Substitutions in a minibinder against a Cypionkella uroporphyrinogen decarboxylase family protein

The target was a uroporphyrinogen decarboxylase family protein from Cypionkella, possibly a single domain of it.

Target sequence: AARIISALKAKHPGLPVIAFPREAGPGYIGFAQATGADCVAIDNSVSPEWAAEHVQPGGCVQGNLSPTHMVTGGQELVDATRRVVDAFKGGPHIFNLGHGITPDASPDNVALMVETVRAG

The starting design was a minibinder of 63 residues: GIVLFIARVSSEDEAIRVADRLIKRARKISPEPVSIQIEFEPDGTYNLAIYKDARDVHINYLN

Modelled complex:
């Protein structure tokens, strides 16, 4: 992992790199520091509160809204989005947005999520 | 961010070569800043995603 990131940063100085060790669980802890990534992405198999407590002290975290909320929308999406924002608000965080997770996610739901993130 | 390119590769050397090529292509077609996500799959493969306009997300830093 570190070899890939180091090589790319040498060729592209200042390139932001997000590393996502899918399903790593406790392996998310310290992953960005060990590999040189600017941010570690996490999946929704861990709670945002757990990741804020254990992963975020080591650096920026990306995630981790379940993609199912982008289909359902409405207050459920707002509440789920706020939970993630609130959990990570004490440190560096990237909210993952519209990354092609589901092609049937409506533009209105994407806008609602973005508004919720920016309001919080 | 908006995904410009995606790729799945099976080795570190291939990941470096393909990512470099896609970043260069992305910069030719987008004046906006680009970033890369590298997903490390449990099966040992790599998913690459090149994004433009990473500023669509909020980052809150503590000093």
């Amino acid at each position: 992992a570190a070899r890939i990131i180091s090589a790319l940063k040498a060729k592209h100085p200042g390139l932001p790199v997000i590393a996502f060790p899918r399903e790593a669980g406790p392996g998310y802890i310290g992953f960005a520091q060990a590999t040189g990534a600017d941010c570690v992405a996490i999946d929704n198999s861990v709670s945002p509160e757990w990741a804020a407590e254990h992963v975020q002290p080591g650096g920026c975290v990306q995630g981790n809204l379940s993609p199912t909320h982008m289909v359902t929308g409405g207050q459920e999406l707002v509440d789920a989005t706020r939970r993630v924002v609130d959990a990570f608000k004490g440190g560096p965080h990237i909210f993952n947005l519209g990354h092609g997770i589901t092609p049937d996610a409506s533009p209105d739901n994407v806008a609602l999520m973005v508004e919720t993130v920016r309001a919080g | 961010g908006i995904v410009l390119f995606i790729a799945r590769v099976s080795s570190e050397d291939e990941a470096i070569r393909v990512a470099d090529r896609l970043i260069k292509r992305a910069r030719k077609i987008s004046p906006e800043p680009v970033s890369i996500q590298i997903e490390f799959e449990p099966d040992g493969t790599y998913n690459l995603a090149i994004y433009k306009d990473a500023r669509d997300v909020h980052i809150n830093y503590l000093n």

All structures and outcomes described here were computed, and none was measured in the laboratory.

The site included the target's first helix and the strand running from V17 to P21. The binder laid its own first helix against that helix and paired its second strand with the target strand through backbone hydrogen bonds. Each mutant was made from, and compared with, the best design so far, called the template. Substitutions always refer to binder residues.

1. The first mutant was K28R+V57I+L62F. Helical K28 and loop residue L62 had no stable contact, while V57, also in the loop, grazed target I94 and F95. The mutant scored above the starting design and became the template. I57 packed against target F95, V117 and R118, F62 brushed G100, and R28 stayed free. The binder's N60 also gained a backbone hydrogen bond to target N96. The larger isoleucine may have filled a hydrophobic patch better, although its contribution was not isolated.

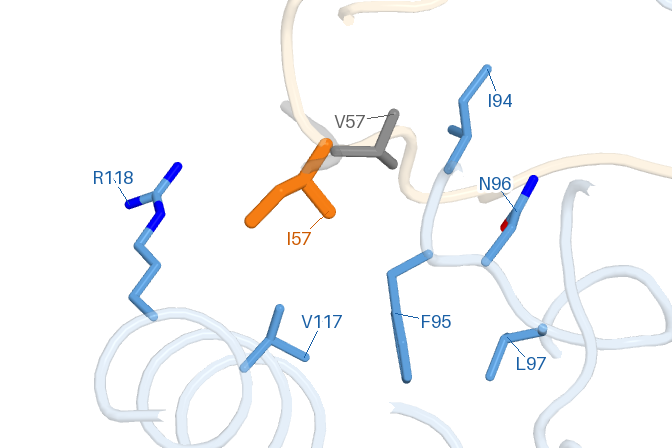
V57I near target F95, V117 and R118, with the old side chain gray, the new one orange and target residues blue. The close-ups each come from a single predicted structure, whose polar contacts are dashed; only those that persist from model to model count as bonds in the text.

2. In I36V+N60Q, strand residue I36 had packed on target L15 and V17, and loop residue N60 had formed backbone hydrogen bonds with N96 and I101. Binding was predicted to be impaired. V36 kept the strand pairing but left target L15, and Q60 lost the bond to N96. The longer amide may have fitted the loop's position less well.

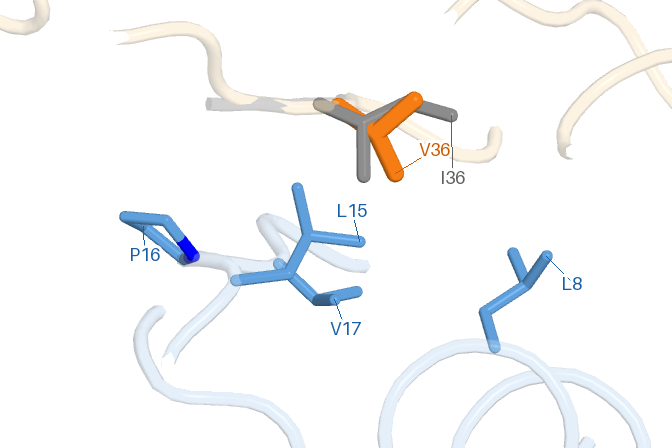
I36V beside target L8, L15, P16 and V17.

3. E41G+Y61V replaced a strand glutamate salt-bridged to target R22 and a loop tyrosine resting on I101. The score was essentially unchanged, and the template was kept. G41 made no lasting contact, and V61 only skimmed target G100 and I101. Neither the salt bridge nor the aromatic ring appeared essential.

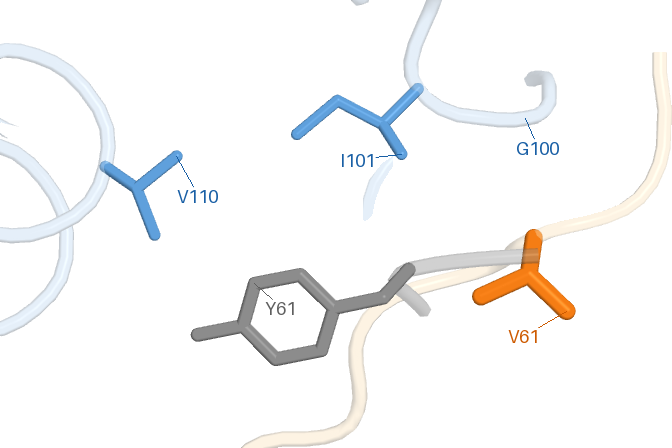
Y61V near target G100, I101 and V110.

4. Next came E12V+S35R+Q37M. Helical E12 had paired with target R3 and touched I4; on the strand, S35 had touched P16, while Q37 had packed on I18 and hydrogen-bonded to Q62. This mutant scored far below the template. The new side chains all packed, but the salt bridge and hydrogen bond vanished, as did the bonds from the binder's H58 to target Q62 and from N60 to N96 and I101. Nonpolar contact apparently could not replace this polar network.

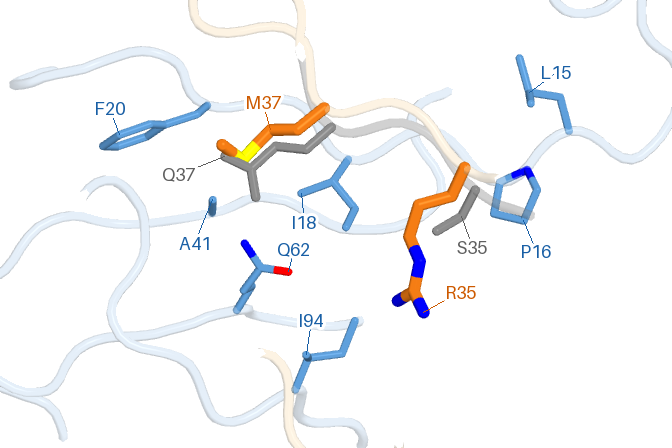
Q37M and S35R near target P16, I18, F20 and Q62.

5. F40K+N60H+Y61Q changed a strand phenylalanine lying against target A1, A19 and P21, together with the loop residues bonded to N96 and I101 or packed on I101. It was predicted to impair binding. K40 kept only a backbone bond to target F20, H60 merely rested on H99, and Q61 was disengaged. A charged lysine probably suited the nonpolar patch poorly, though the lost loop bonds could also account for the decline.

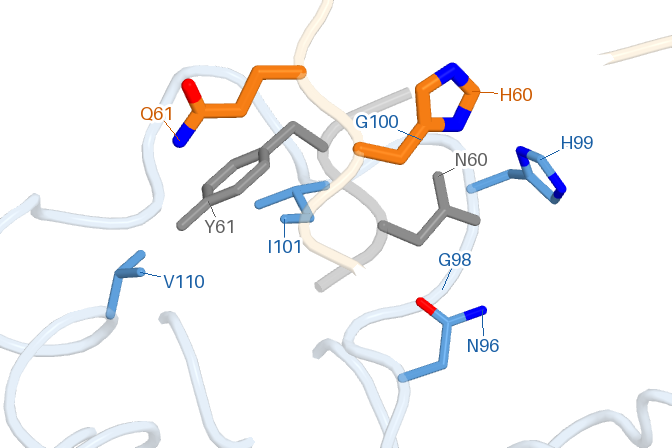
N60H and Y61Q near target N96, H99, G100 and I101.

6. Before E12R+F40I+H58M, E12 had paired with target R3, F40 had covered A1, A19 and P21, and loop residue H58 had hydrogen-bonded to Q62 and packed on I94. The mutant fell below the template in score. R12 brought a positive charge next to target R3, which also lost its salt bridge with the binder's D13. I40 no longer reached target A19, and M58 gave up Q62. Charge repulsion was one plausible cause among several.

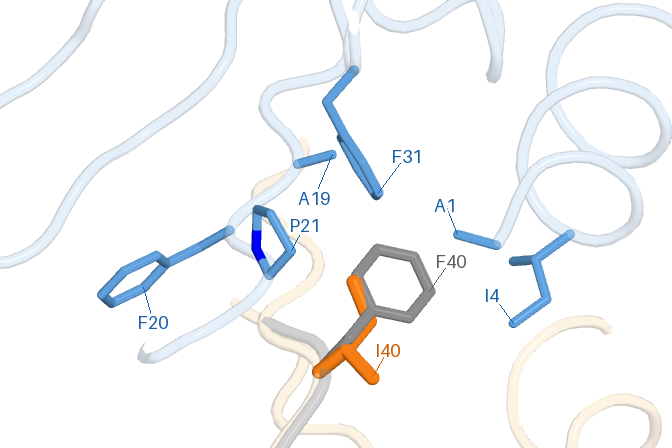
F40I beside target A1, A19, P21 and F31.

7. R27E+E41N altered a helical arginine hydrogen-bonded to target H12 and the glutamate paired with R22. The pair was predicted to improve binding, and this mutant became the template. E27 and N41 made only glancing contact with those partners. Elsewhere, the binder's F40 reached target F31, and N60 packed against N96. The weakened local contacts did not explain the gain, which may have come from a small adjustment of the whole interface.

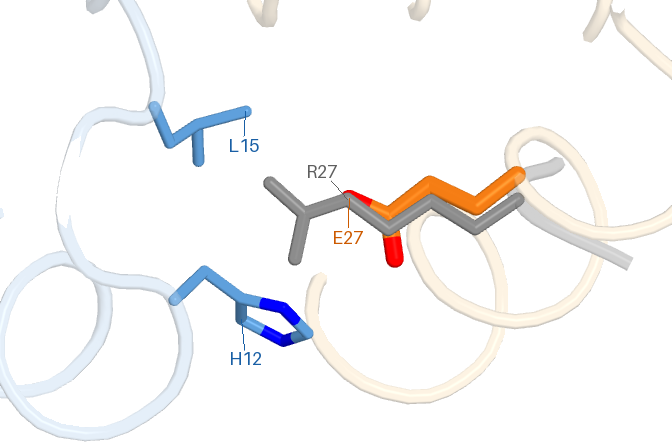
R27E beside target H12 and L15.

8. In V34I+H58L, strand residue V34 had lightly touched target L15 and P16. H58 had hydrogen-bonded to Q62, packed on I94 and N96, and paired its backbone with F95. The result scored below the template. I34 packed on target L15, but L58 retained only a faint contact with F95, and the binder's N60 lost bonds to N96 and L97. Leucine cannot form a side-chain hydrogen bond, which may have loosened the loop.

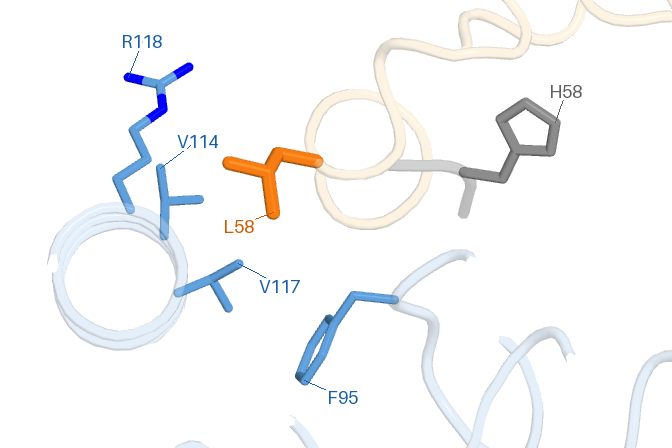
H58L near target F95, V114, V117 and R118, with the old binder superimposed on the new pose.

9. I57Y+N60T+N63Y lay entirely in the terminal loop. I57 had packed on target F95, V114, V117 and R118; N60 had bonded to N96, L97 and I101; and N63 had made a backbone bond to R22. Impaired binding was predicted. Y57 no longer reached target V117 or R118, T60 lost L97, and Y63 made no stable contact. The original side chains seemed to match this surface more closely.

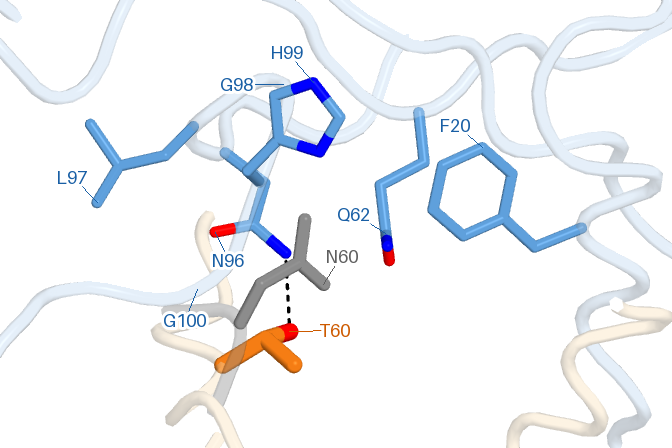
N60T near target N96, L97, G98 and H99.

10. K24R+Y46F+F62M involved helical K24 against target H12, Y46 of the third strand against I4, and F62, whose backbone bonded to G100. It scored below the template. R24 and F46 preserved their packing, but M62 came away, and the binder's I59 lost target M113. A less securely seated tail was a possible reason.

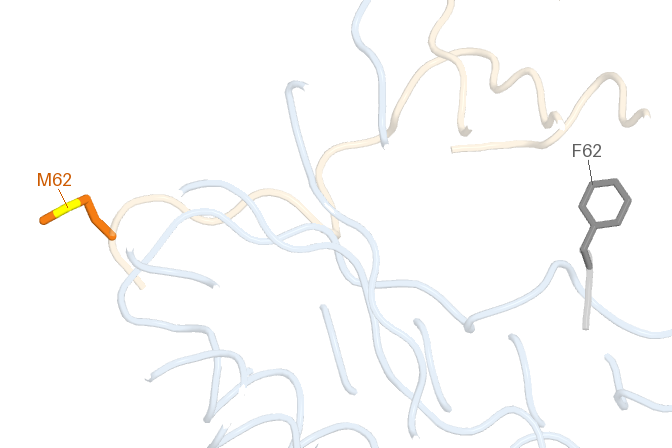
F62M, with the old binder superimposed on the new pose and no target residue near enough to show.

11. E12R+F62Y revisited the glutamate paired with target R3 and the phenylalanine bonded to G100. The predicted impairment of binding was large. R12 again confronted target R3 with a like charge. Y62 packed on target G100 and made a backbone bond with I101, while the binder's N60 lost bonds to N96 and L97. Repulsion and a rearranged loop may both have contributed.

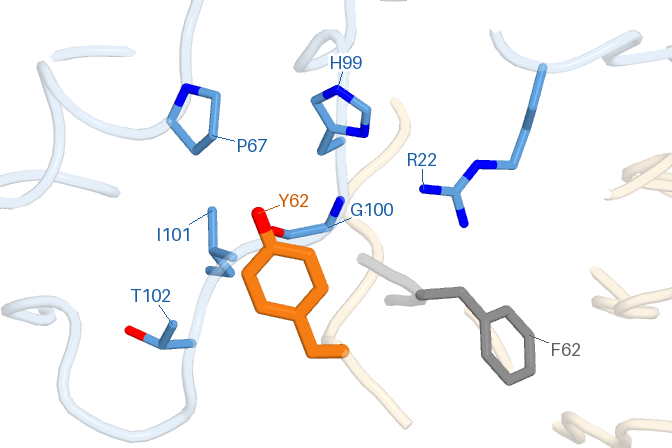
F62Y near target H99, G100, I101 and T102.

12. A15L+I36W+Q37H enlarged a helical alanine that just reached target I4, the isoleucine on L15 and V17, and the glutamine bonded to Q62. The mutant scored well below the template, one of the large drops. L15 packed on target I4 and W36 extended to L8 and H12, but H37 held its neighbours only loosely, and the binder's F40 lost P21 and F31. The extra bulk probably disturbed the fit along the paired strands.

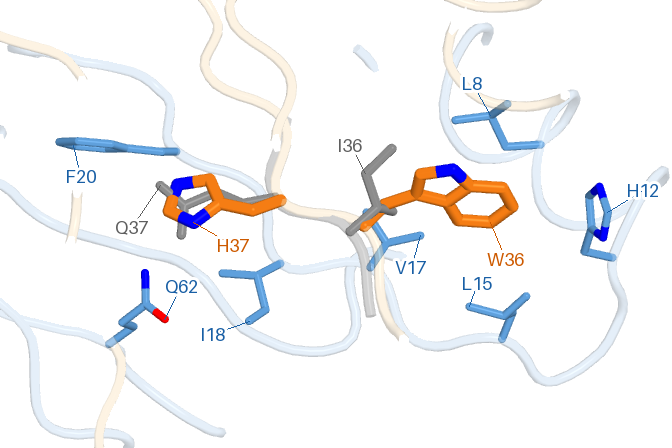
I36W and Q37H near target L8, H12, L15, I18 and Q62.

13. I16V+E27D shortened two helical residues, one packed on target I4 and A7 and the other scarcely reaching H12. Predicted binding stayed about level, so the template remained. V16 kept the packing and added target K11, whereas D27 made no stable contact. Both positions seemed to tolerate a smaller side chain.

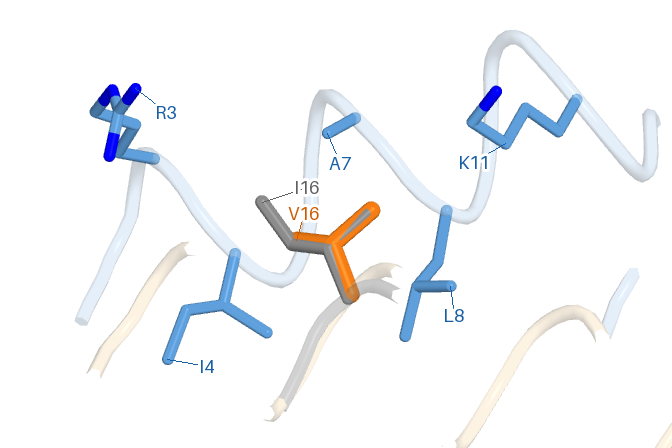
I16V beside target I4, A7 and K11.

14. In I16V+S35T+I36V, the old residues had touched target I4 and A7, P16, and L15 and V17, respectively. The mutant scored on a par with the template and was not adopted. V16 added target K11, T35 added I18, and V36 lost V17 but preserved the strand pairing. Tolerance of I36V here pointed to N60Q as the likelier liability in mutant 2.

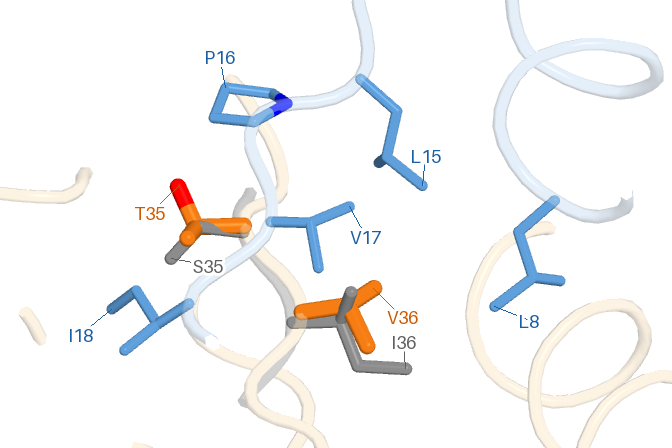
I36V and S35T beside target L15, P16, V17 and I18.

15. K24R+N41P+H58N replaced the lysine on target H12, the asparagine grazing R22 and the histidine bonded to Q62. No clear change in binding was predicted, and the template stood. R24 stayed on target H12, and P41 packed on R22. Unlike methionine or leucine, N58 preserved the hydrogen bond to target Q62, suggesting that polarity mattered more here than the ring.

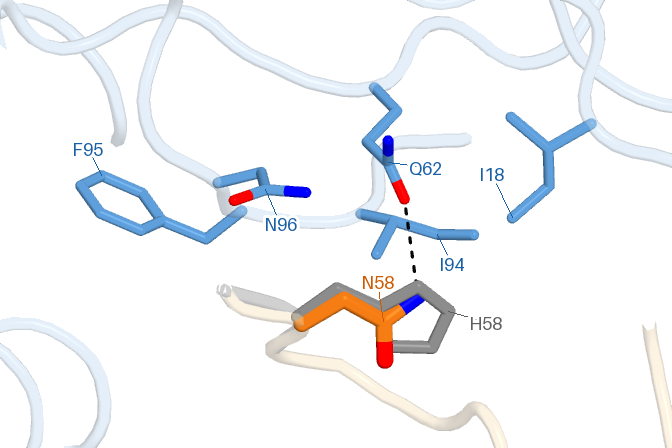
H58N near target Q62, I94, F95 and N96.

16. D20L+Q37Y changed a helical aspartate that touched target K11 and hydrogen-bonded to H12, along with the glutamine bonded to Q62. Its score was below the template's. L20 packed on target L8 and K11, and Y37 on I18 and F20, but neither retained the hydrogen bond. Once more, added packing seemed a poor exchange for polar contacts.

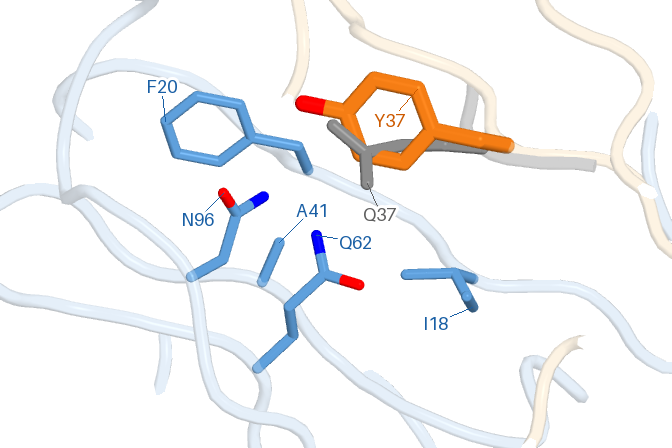
Q37Y near target I18, F20 and Q62.

17. In I16R+Q37K+N60Q, I16 had rested on target I4 and A7, Q37 had bonded to Q62, and N60 had engaged N96, L97 and I101. The combination was predicted to impair binding. K37 kept the bond to target Q62, but R16 left I4, and Q60 lost all stable contact. The detached residue 60 was a likely cause, perhaps aided by added positive charge near target R3 and K11.

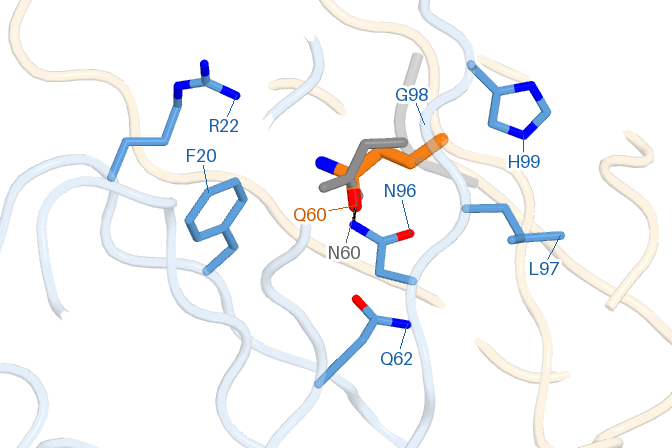
N60Q near target N96, L97, G98 and H99.

18. I16E+A19S made two helical residues polar, the first packed on target I4 and A7 and the second on L8. The score hardly moved, leaving the template in place. Both retained their packing, and E16 formed a salt bridge with target K11. That gain may have been offset by lost packing elsewhere, including the binder's D20 on K11.

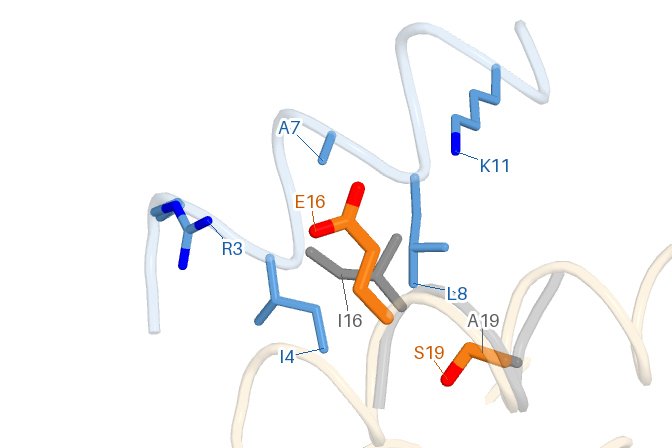
I16E and A19S beside target I4, A7, L8 and K11.

19. I23L+F40V+N60Y altered helical I23 on target H12 and L15, F40 on A1, A19, P21 and F31, and N60 among N96, L97 and I101. The mutant scored far below the template. L23 kept its contacts, but V40 retained only backbone bonds, and Y60 disengaged. The loop's backbone bonds from D56 to target F95 and from F62 to G100 also disappeared. Two anchors had probably been weakened together.

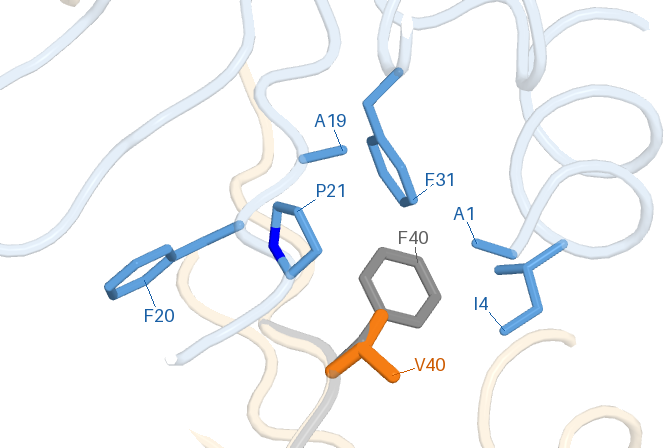
F40V near target A1, A19, P21 and F31.

The best design was mutant 7, which carried R27E+K28R+E41N+V57I+L62F. It scored above the starting design, and its interface was predicted with confidence.

Final sequence: GIVLFIARVSSEDEAIRVADRLIKRAERISPEPVSIQIEFNPDGTYNLAIYKDARDIHINYFN

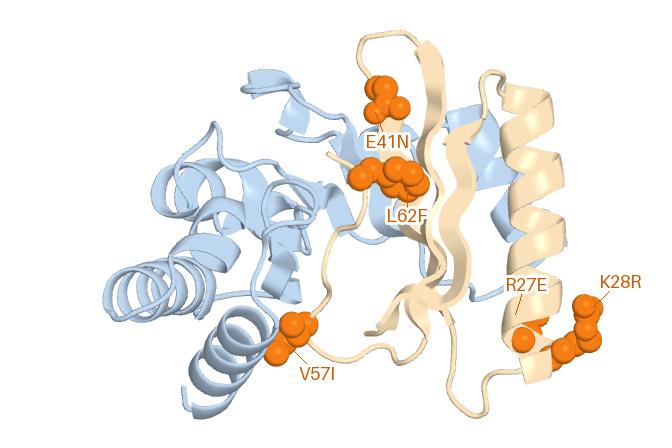
The final complex, with the target pale blue, the binder pale orange and side chains that differ from the start as orange spheres.

Because substitutions were always combined, the preference at any one position remained an inference. The predictions favored a binder that held three regions. Along the target's first helix, they favored acidic residues at binder positions 12 and 13 facing R3, and aspartate at 20 bonded to H12. Position 16 accepted isoleucine, valine or glutamate. Along the target strand, they favored intact backbone pairing through binder positions 36, 38 and 40, with isoleucine or valine at 36, glutamine at 37 for target Q62, and phenylalanine at 40 for the patch around P21. In the terminal loop, they favored isoleucine at 57 against target F95 and V117, histidine or asparagine at 58 for Q62, and asparagine at 60 for N96, L97 and I101. Every mutant that replaced the binder's E12, Q37, F40 or N60 scored lower, whereas positions 27 and 41 were permissive. The predictions argued against positive charge facing target R3, extra bulk at binder positions 36 and 37, and trading fitted hydrogen bonds for hydrophobic contact.